# Mutating a minibinder against alkyl hydroperoxide reductase

The starting design is a 91-residue minibinder that lays its first helix across a bacterial alkyl hydroperoxide reductase, possibly just one domain of it. All structures and binding changes here are computed predictions, not experimental observations.

Target: MLNETLLRRTFRIAAVYNICWGAVMVLFPNLLFELFGLPPMNYPFVMSGLGMCIGLYGYGYWVVAGDLRRYPQLVILGFLGKTLGPIGWFWTVVTAGLPLRTMWTNVLNDFIWLPFFIAYFIWYRRQIHALSHAAQG

Starting binder: SKKTFILDLKMEAIAAILLVVMAILYALASQVFDAEDKAKANGNNPEDKKKVKEAKKKLKSKAKKTAKFAVKSYKKMQEIVEEIEEALEAQ

Co-folded model of the target and the binder:
């Protein structure tokens, strides 16, 4: 009961965060590089495309918050994005000289959210297990 | 380098400001969503609807104050970083 309320509010807030941040990235694609202290990108429209994708994940999280049981696949997709994204970013830090300080974006966008995604999978496994026991008995 | 140190310091400060802002907004948004969930569960009676309106008003007011705090904190951070940068250049 407490875990369900926490999960619902967290996915609603994650949705708003992703939609708002995605919109900022779409409209102001060079903002992050200015904050990083890096030269302007050659192709800022690529960052706008990333912003759009972030916004689409936000829509998915809003859908999850509306029915925590119906769309676990959207949570899996979000989890993969929040794990594979920082891995790819770190690879760029190591191979292409991207400054480590840029990974604060991964902290804000991914790392602080991941425990709630893990809590969702634990909660969801319990829900399936409870339904299996009720059906047997 | 001195430039790298300054950029790292700025990024750490910006991240700290944003984490505080996100924590405050998380708490306020949670209050709105909890009030909305309670109102829906109770059939949207006038008393619960009033609490939703109050929570939304509080969120709007506090969000503006939080934004002002964030801007003020950012400007103070810039002043401190400039002082540090000047001190390092004097060496």
């Amino acid at each position: 009961m407490l875990n369900e309320t926490l999960l619902r509010r967290t996915f609603r807030i994650a949705a708003v965060y992703n939609i708002c941040w995605g919109a900022v990235m779409v409209l102001f694609p060079n903002l992050l590089f200015e904050l990083f202290g890096l030269p302007p990108m050659n192709y800022p429209f690529v960052m706008s495309g990333l912003g759009m994708c972030i916004g689409l994940y936000g829509y998915g999280y809003w859908v999850v918050a509306g029915d925590l049981r119906r769309y676990p696949q959207l949570v899996i997709l979000g989890f993969l994005g929040k794990t594979l994204g920082p891995i790819g970013w770190f690879w760029t830090v190591v191979t292409a000289g991207l400054p480590l300080r840029t990974m604060w974006t991964n902290v804000l966008n991914d790392f602080i959210w991941l425990p709630f995604f893990i809590a969702y999978f634990i909660w969801y496994r319990r829900q399936i297990h409870a339904l299996s026991h009720a059906a047997q008995g | 380098s001195k430039k790298t140190f300054i950029l790292d310091l700025k990024m750490e400060a910006i991240a700290a400001i944003l984490l505080v802002v996100m924590a405050i907004l998380y708490a306020l948004a949670s209050q709105v969503f909890d009030a909305e969930d309670k109102a829906k569960a109770n059939g949207n009676n006038p008393e619960d609807k009033k609490k939703v309106k109050e929570a939304k008003k509080k969120l709007k007011s506090k969000a503006k104050k939080t934004a002002k705090f964030a801007v003020k904190s950012y400007k103070k951070m810039q002043e401190i970083v400039e002082e540090i940068e000047e001190a390092l250049e004097a060496q």

The helix begins by the target's R101 and W104, passes L108 and I13, and continues to R9 and R12. Each step mutates the template, the best binder so far.

## D8I and D34E

Q: Binder D8 and D34 form salt bridges with target R101 and R9, respectively. Do D8I and D34E hurt predicted binding?

A: Yes, badly, and no reliable pose emerges. Isoleucine cannot form a salt bridge, and glutamate's extra length may misplace its charge.

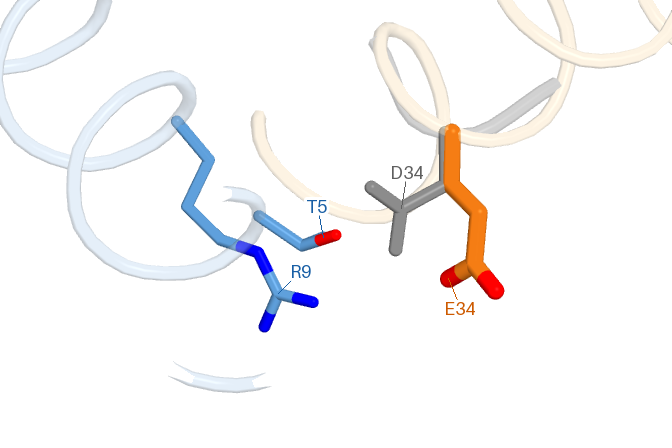
D34E overlaid on the template's pose near T5 and R9, with the old side chain gray, the new one orange and target residues blue. Dashes in these pictures mark polar contacts in a single prediction; only those that persist from model to model count as bonds in the text.

## E12V and S30W

Q: Binder E12 touches target W104, and S30 touches target R9. Would you say E12V and S30W push predicted affinity up or down?

A: Up, and this becomes the template. V12 keeps the W104 contact, while W30 reaches target L6 as well as R9. Binder F33 trades target W62 for R9, and D37 leaves R12 to pair with R8 and R9. More nonpolar contact probably helps, though neither mutation can be credited alone.

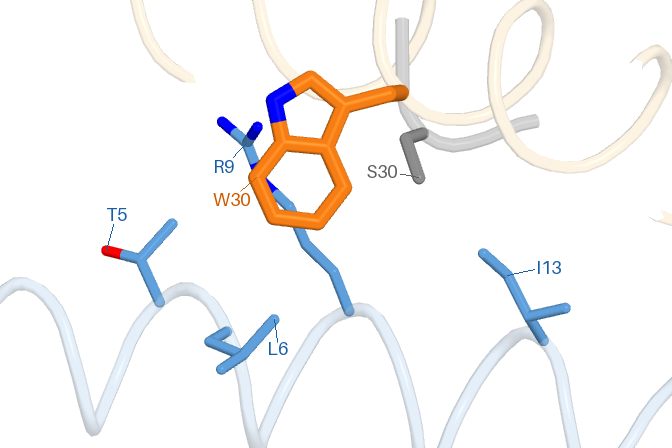
S30W beside target T5, L6, R9 and I13.

## L19K and D34E

Q: Binder L19 rests on target L108, and D34 pairs with target R9. Good or bad for binding: L19K with D34E?

A: Very bad, by prediction, with no dependable placement. Lysine likely brings an unwelcome charge to a greasy contact, though D34E may contribute.

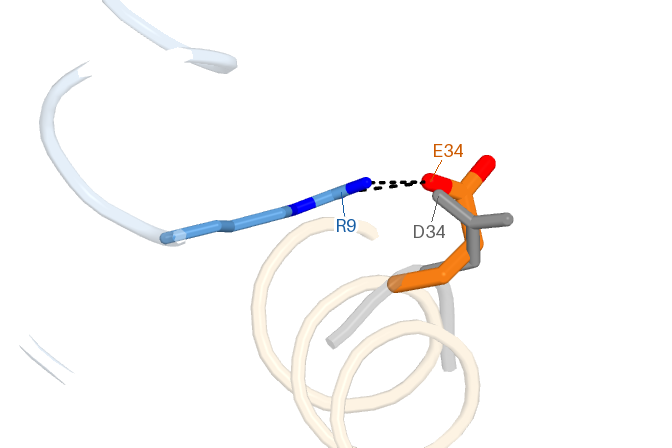
D34E beside target R9.

## M11L and F33L

Q: Binder M11 touches target F36, R101 and W104, while F33 covers target R9, R12 and I13. Do M11L and F33L weaken modelled binding?

A: Yes, greatly, and the pose becomes uncertain. Leucine is hydrophobic too, but may lack methionine's flexible reach and phenylalanine's broad face.

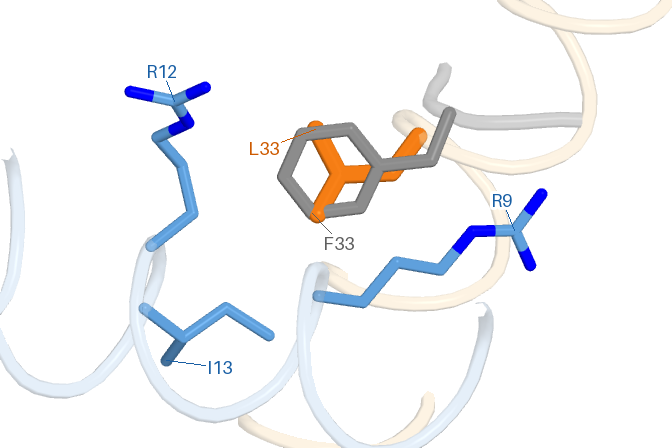
F33L beside target R9, R12 and I13.

## V12W and W30Q

Q: Binder V12 meets target W104, and W30 lies against target L6 and R9. Which way do V12W and W30Q move computed affinity?

A: Far down. W12 touches target R101 and W104, and Q30 hydrogen-bonds to R9 but loses L6. Binder Y74 gains target L31 and E34, while binder L7, M11 and L18 lose target R101, W104 and L108, respectively. The helix seems to shift, sacrificing packing that the new contacts fail to replace.

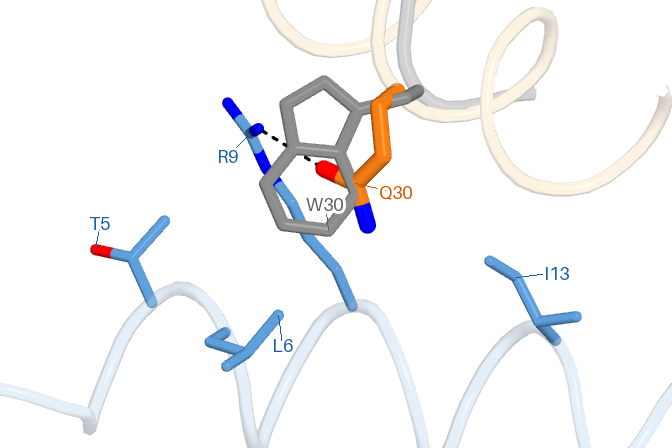
W30Q beside target T5, L6, R9 and I13.

## W30G and D37Q

Q: Binder W30 covers target L6 and R9, and D37 bridges to target R8 and R9. Are W30G and D37Q good or bad for binding?

A: Very bad in the model, which finds no convincing pose. Glycine removes the ring and may loosen the helix, while glutamine lacks the charge that attracts arginines.

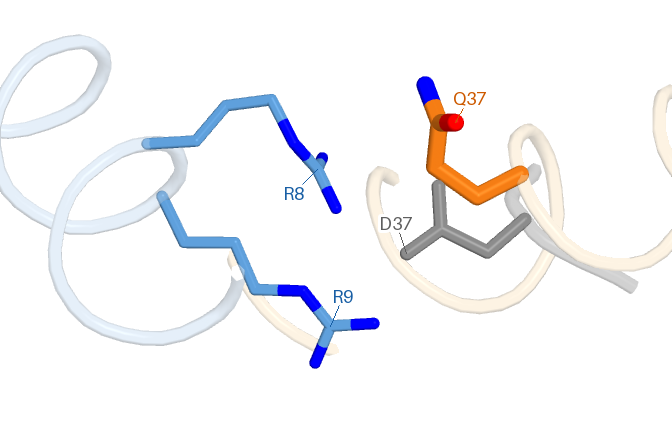
D37Q overlaid on the template's pose near target R8 and R9.

## A15L and D37I

Q: Binder A15 sits against target W104, and D37 pairs with target R8 and R9. Do A15L and D37I harm predicted binding?

A: Yes, severely, leaving the binder's position unresolved. Leucine may crowd W104, and isoleucine offers the arginines no countercharge.

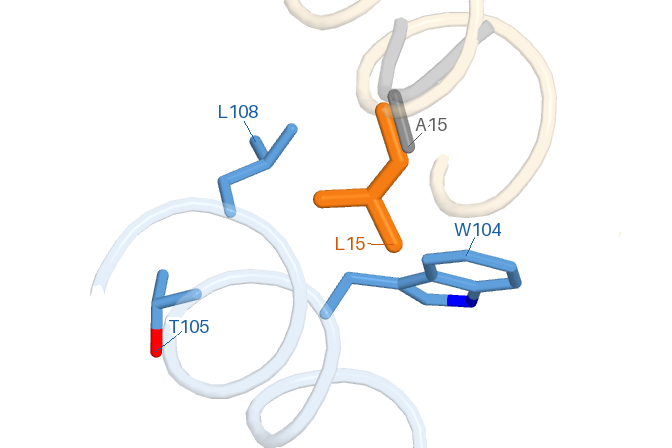
A15L overlaid on the template's pose near target W104, T105 and L108.

## A15L and D37R

Q: With binder A15 on target W104 and D37 on target R8 and R9, do you expect A15L and D37R to raise or lower affinity?

A: The prediction falls sharply, with no trustworthy pose. Arginine would probably repel the target's arginines, although A15L, shared with the previous step, could explain both losses.

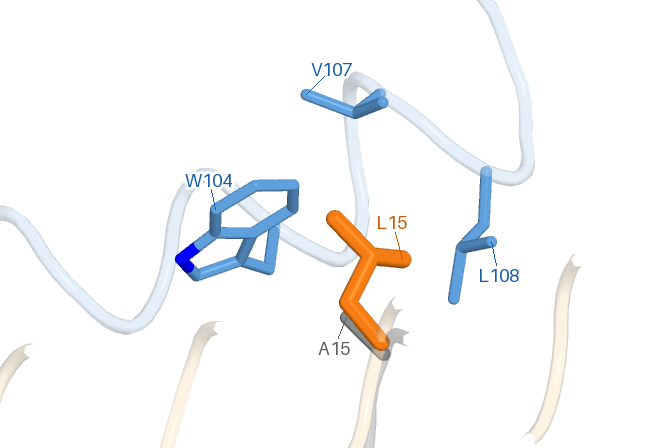
A15L overlaid on the template's pose near target W104, V107 and L108.

## Y26F and D37N

Q: Binder Y26 hydrogen-bonds to target T10 and touches I13, while D37 pairs with target R8 and R9. Good or bad: Y26F with D37N?

A: Predicted binding is far worse, and the placement is unclear. Both keep roughly the old shape, so the missing hydroxyl, the missing charge or both may matter.

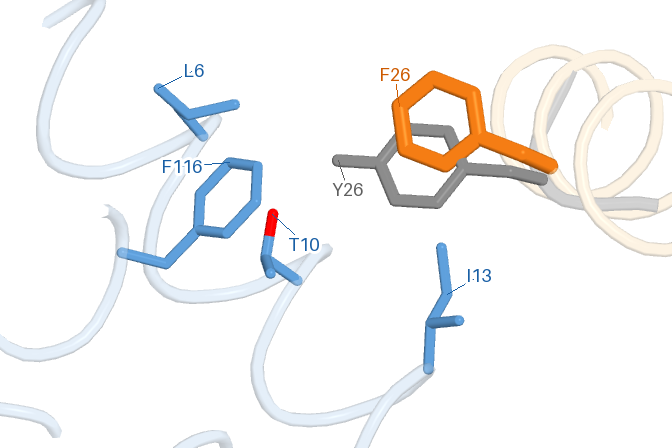
Y26F overlaid on the template's pose near target L6, T10, I13 and F116.

## A29F and W30V

Q: Binder A29 touches target I13, and W30 touches target L6 and R9. Do A29F and W30V hurt computed binding?

A: Yes, heavily, and no clear pose remains. Phenylalanine may be too large where alanine fitted, while valine covers less surface than tryptophan and favors helices less.

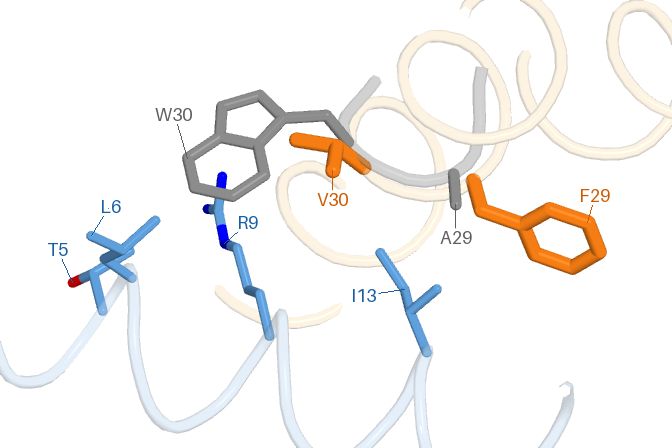
W30V and A29F overlaid on the template's pose near target T5, L6, R9 and I13.

## L19H and D37Y

Q: Binder L19 contacts target L108, and D37 bridges to target R8 and R9. In your view, do L19H and D37Y send predicted affinity up or down?

A: Steeply down, without a credible pose. Histidine is probably too polar for L108, and tyrosine gives up the salt bridges.

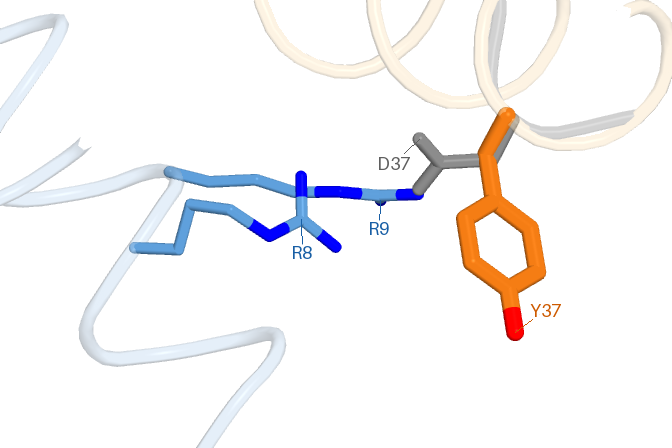
D37Y overlaid on the template's pose near target R8 and R9.

## L18F and L19Q

Q: Binder L18 and L19 both lean on target L108. Good or bad for binding: L18F with L19Q?

A: Very bad, the model predicts, and the arrangement is uncertain. A rigid ring and a polar amide may fit this nonpolar patch less well than the leucines.

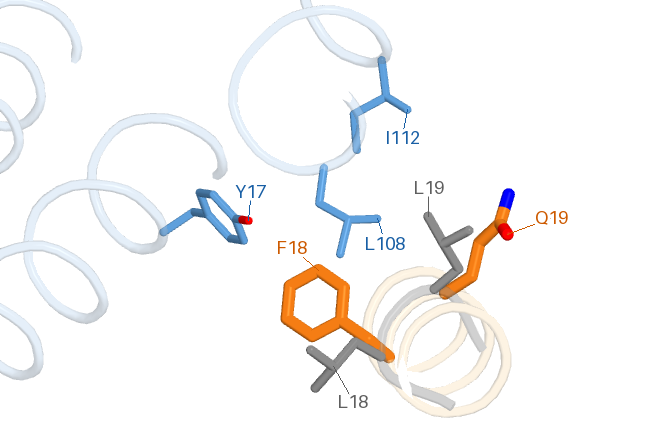
L18F and L19Q beside target Y17, L108 and I112.

## L19I and Y26W

Q: Binder L19 touches target L108, while Y26 hydrogen-bonds to target T10 and contacts I13. Do L19I and Y26W hurt predicted binding?

A: No, they help, and the template now carries both. I19 stays on L108. W26 gives up the hydrogen bond but nestles against target T10, I13, W113 and F116, and binder W30 gains I13. The wider ring plausibly fills an aromatic patch, though L19I may share the credit.

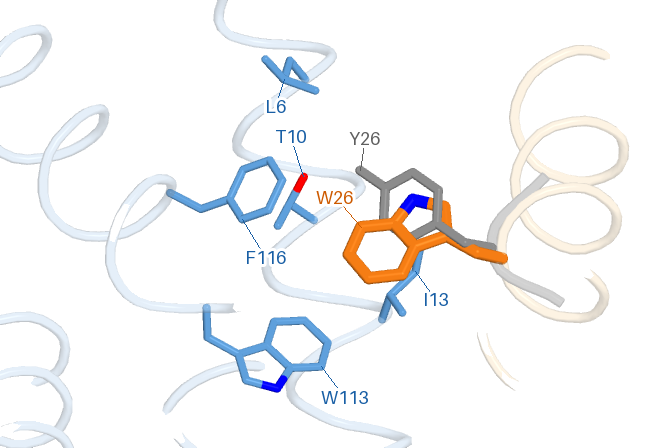
Y26W beside target L6, T10, I13, W113 and F116.

## W26F and F33G

Q: Binder W26 meets target T10, I13, W113 and F116, and F33 meets target R9, R12 and I13. Would you expect W26F and F33G to lift or lower affinity?

A: Computed affinity drops a long way, with no reliable pose. Shrinking one ring and deleting the other likely strips packing from around I13.

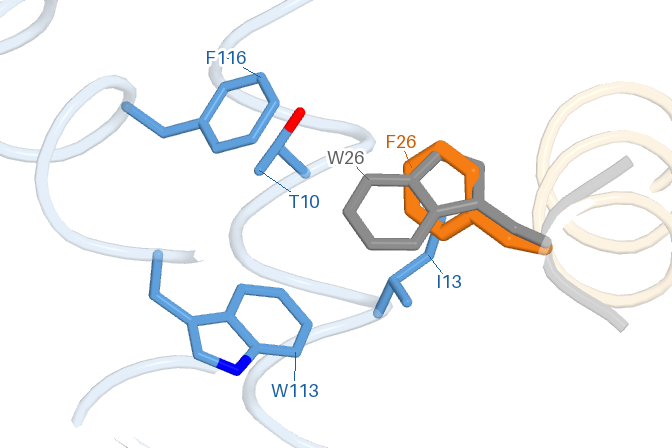
W26F overlaid on the template's pose near target T10, I13, W113 and F116.

## L7G and D37N

Q: Binder L7 lies along target R101, and D37 pairs with target R8 and R9. Good or bad for binding: L7G with D37N?

A: Very bad, as modelled, and the binder cannot be placed with confidence. Losing leucine's packing and aspartate's charge may loosen both ends of the interface.

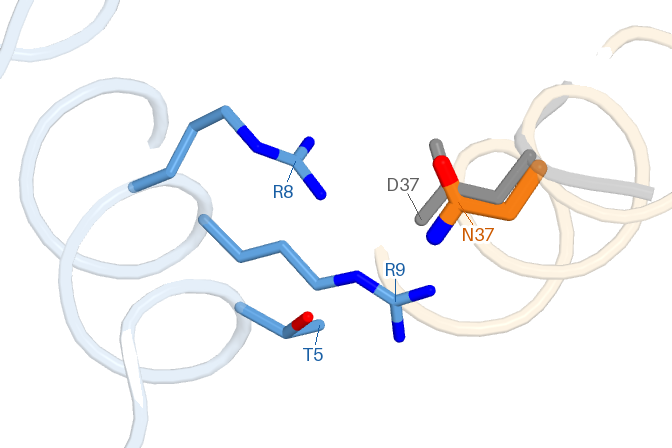
D37N overlaid on the template's pose near target T5, R8 and R9.

## W26Y and W30S

Q: Binder W26 contacts target T10, I13, W113 and F116, and W30 contacts target L6, R9 and I13. Do W26Y and W30S damage predicted binding?

A: Yes, greatly. Restoring these starting residues while keeping V12 and I19 suggests that one or both tryptophans matter. The pose also turns uncertain, which the contacts do not explain, since the starting design binds with Y26 and S30 in the model.

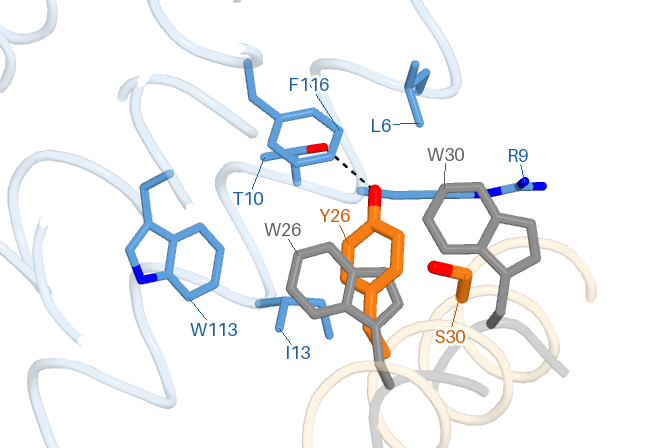
W26Y and W30S beside target L6, R9, T10, I13, W113 and F116.

## W30I and F33L

Q: Binder W30 and F33 share target R9 and I13, and also touch target L6 and R12, respectively. Do you think W30I and F33L move predicted affinity up or down?

A: Far down, with no convincing pose. Being hydrophobic seems insufficient here, perhaps because flat rings cover the arginines and I13 better than branched chains do.

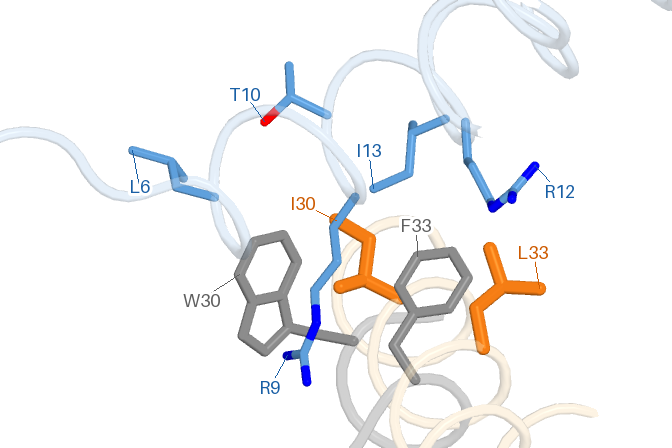
W30I and F33L overlaid on the template's pose near target L6, R9, T10, R12 and I13.

## L7W and D34Y

Q: Binder L7 touches target R101, and D34 pairs with target R9. Good or bad for binding: L7W with D34Y?

A: Very bad in the prediction, leaving the pose in doubt. Tryptophan may crowd the area around R101, and tyrosine cannot keep the salt bridge.

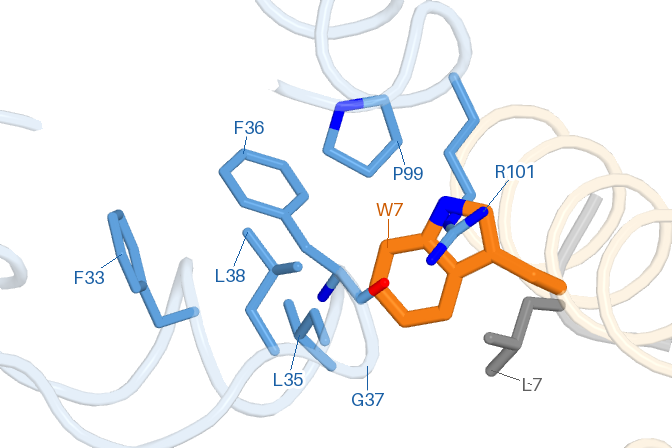
L7W overlaid on the template's pose near target L35, F36, P99 and R101.

## What the target wants

The best design carries E12V, L19I, Y26W and S30W. It is predicted to bind far better than the start, with a confidently modelled interface.

Final binder: SKKTFILDLKMVAIAAILIVVMAILWALAWQVFDAEDKAKANGNNPEDKKKVKEAKKKLKSKAKKTAKFAVKSYKKMQEIVEEIEEALEAQ

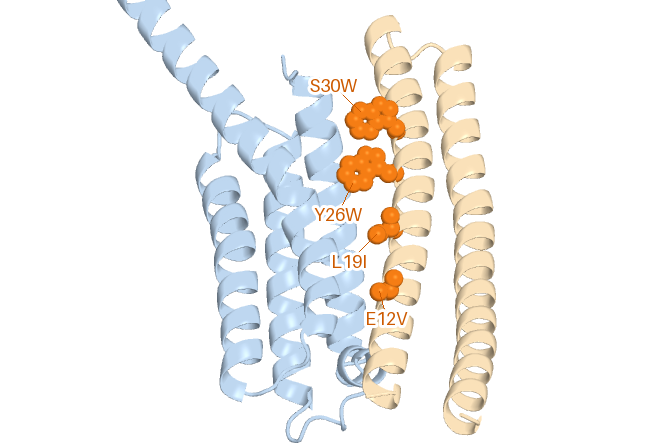
The final complex, with the target pale blue, the binder pale orange and side chains that differ from the start as orange spheres.

Every step changed two residues, so preferences at single positions are inferences. The predictions favor broad aromatics at binder positions 26, 30 and 33, surrounding target I13 and reaching W113, F116, L6, R9 and R12. They also favor aspartates at binder 8, facing target R101, and at 34 and 37, facing R9 and the R8/R9 pair.

Elsewhere they favor closely fitting nonpolar residues: binder L7 and M11 by target R101, V12 and a small A15 on target W104, L18 and I19 on target L108, and a small A29 on target I13. Binder M22 touches target Y17 but was never varied.

The predictions argue against shrinking the aromatics, removing the acidic charges, placing polar residues at binder 19, or adding bulk at 7, 12, 15, 18 and 29.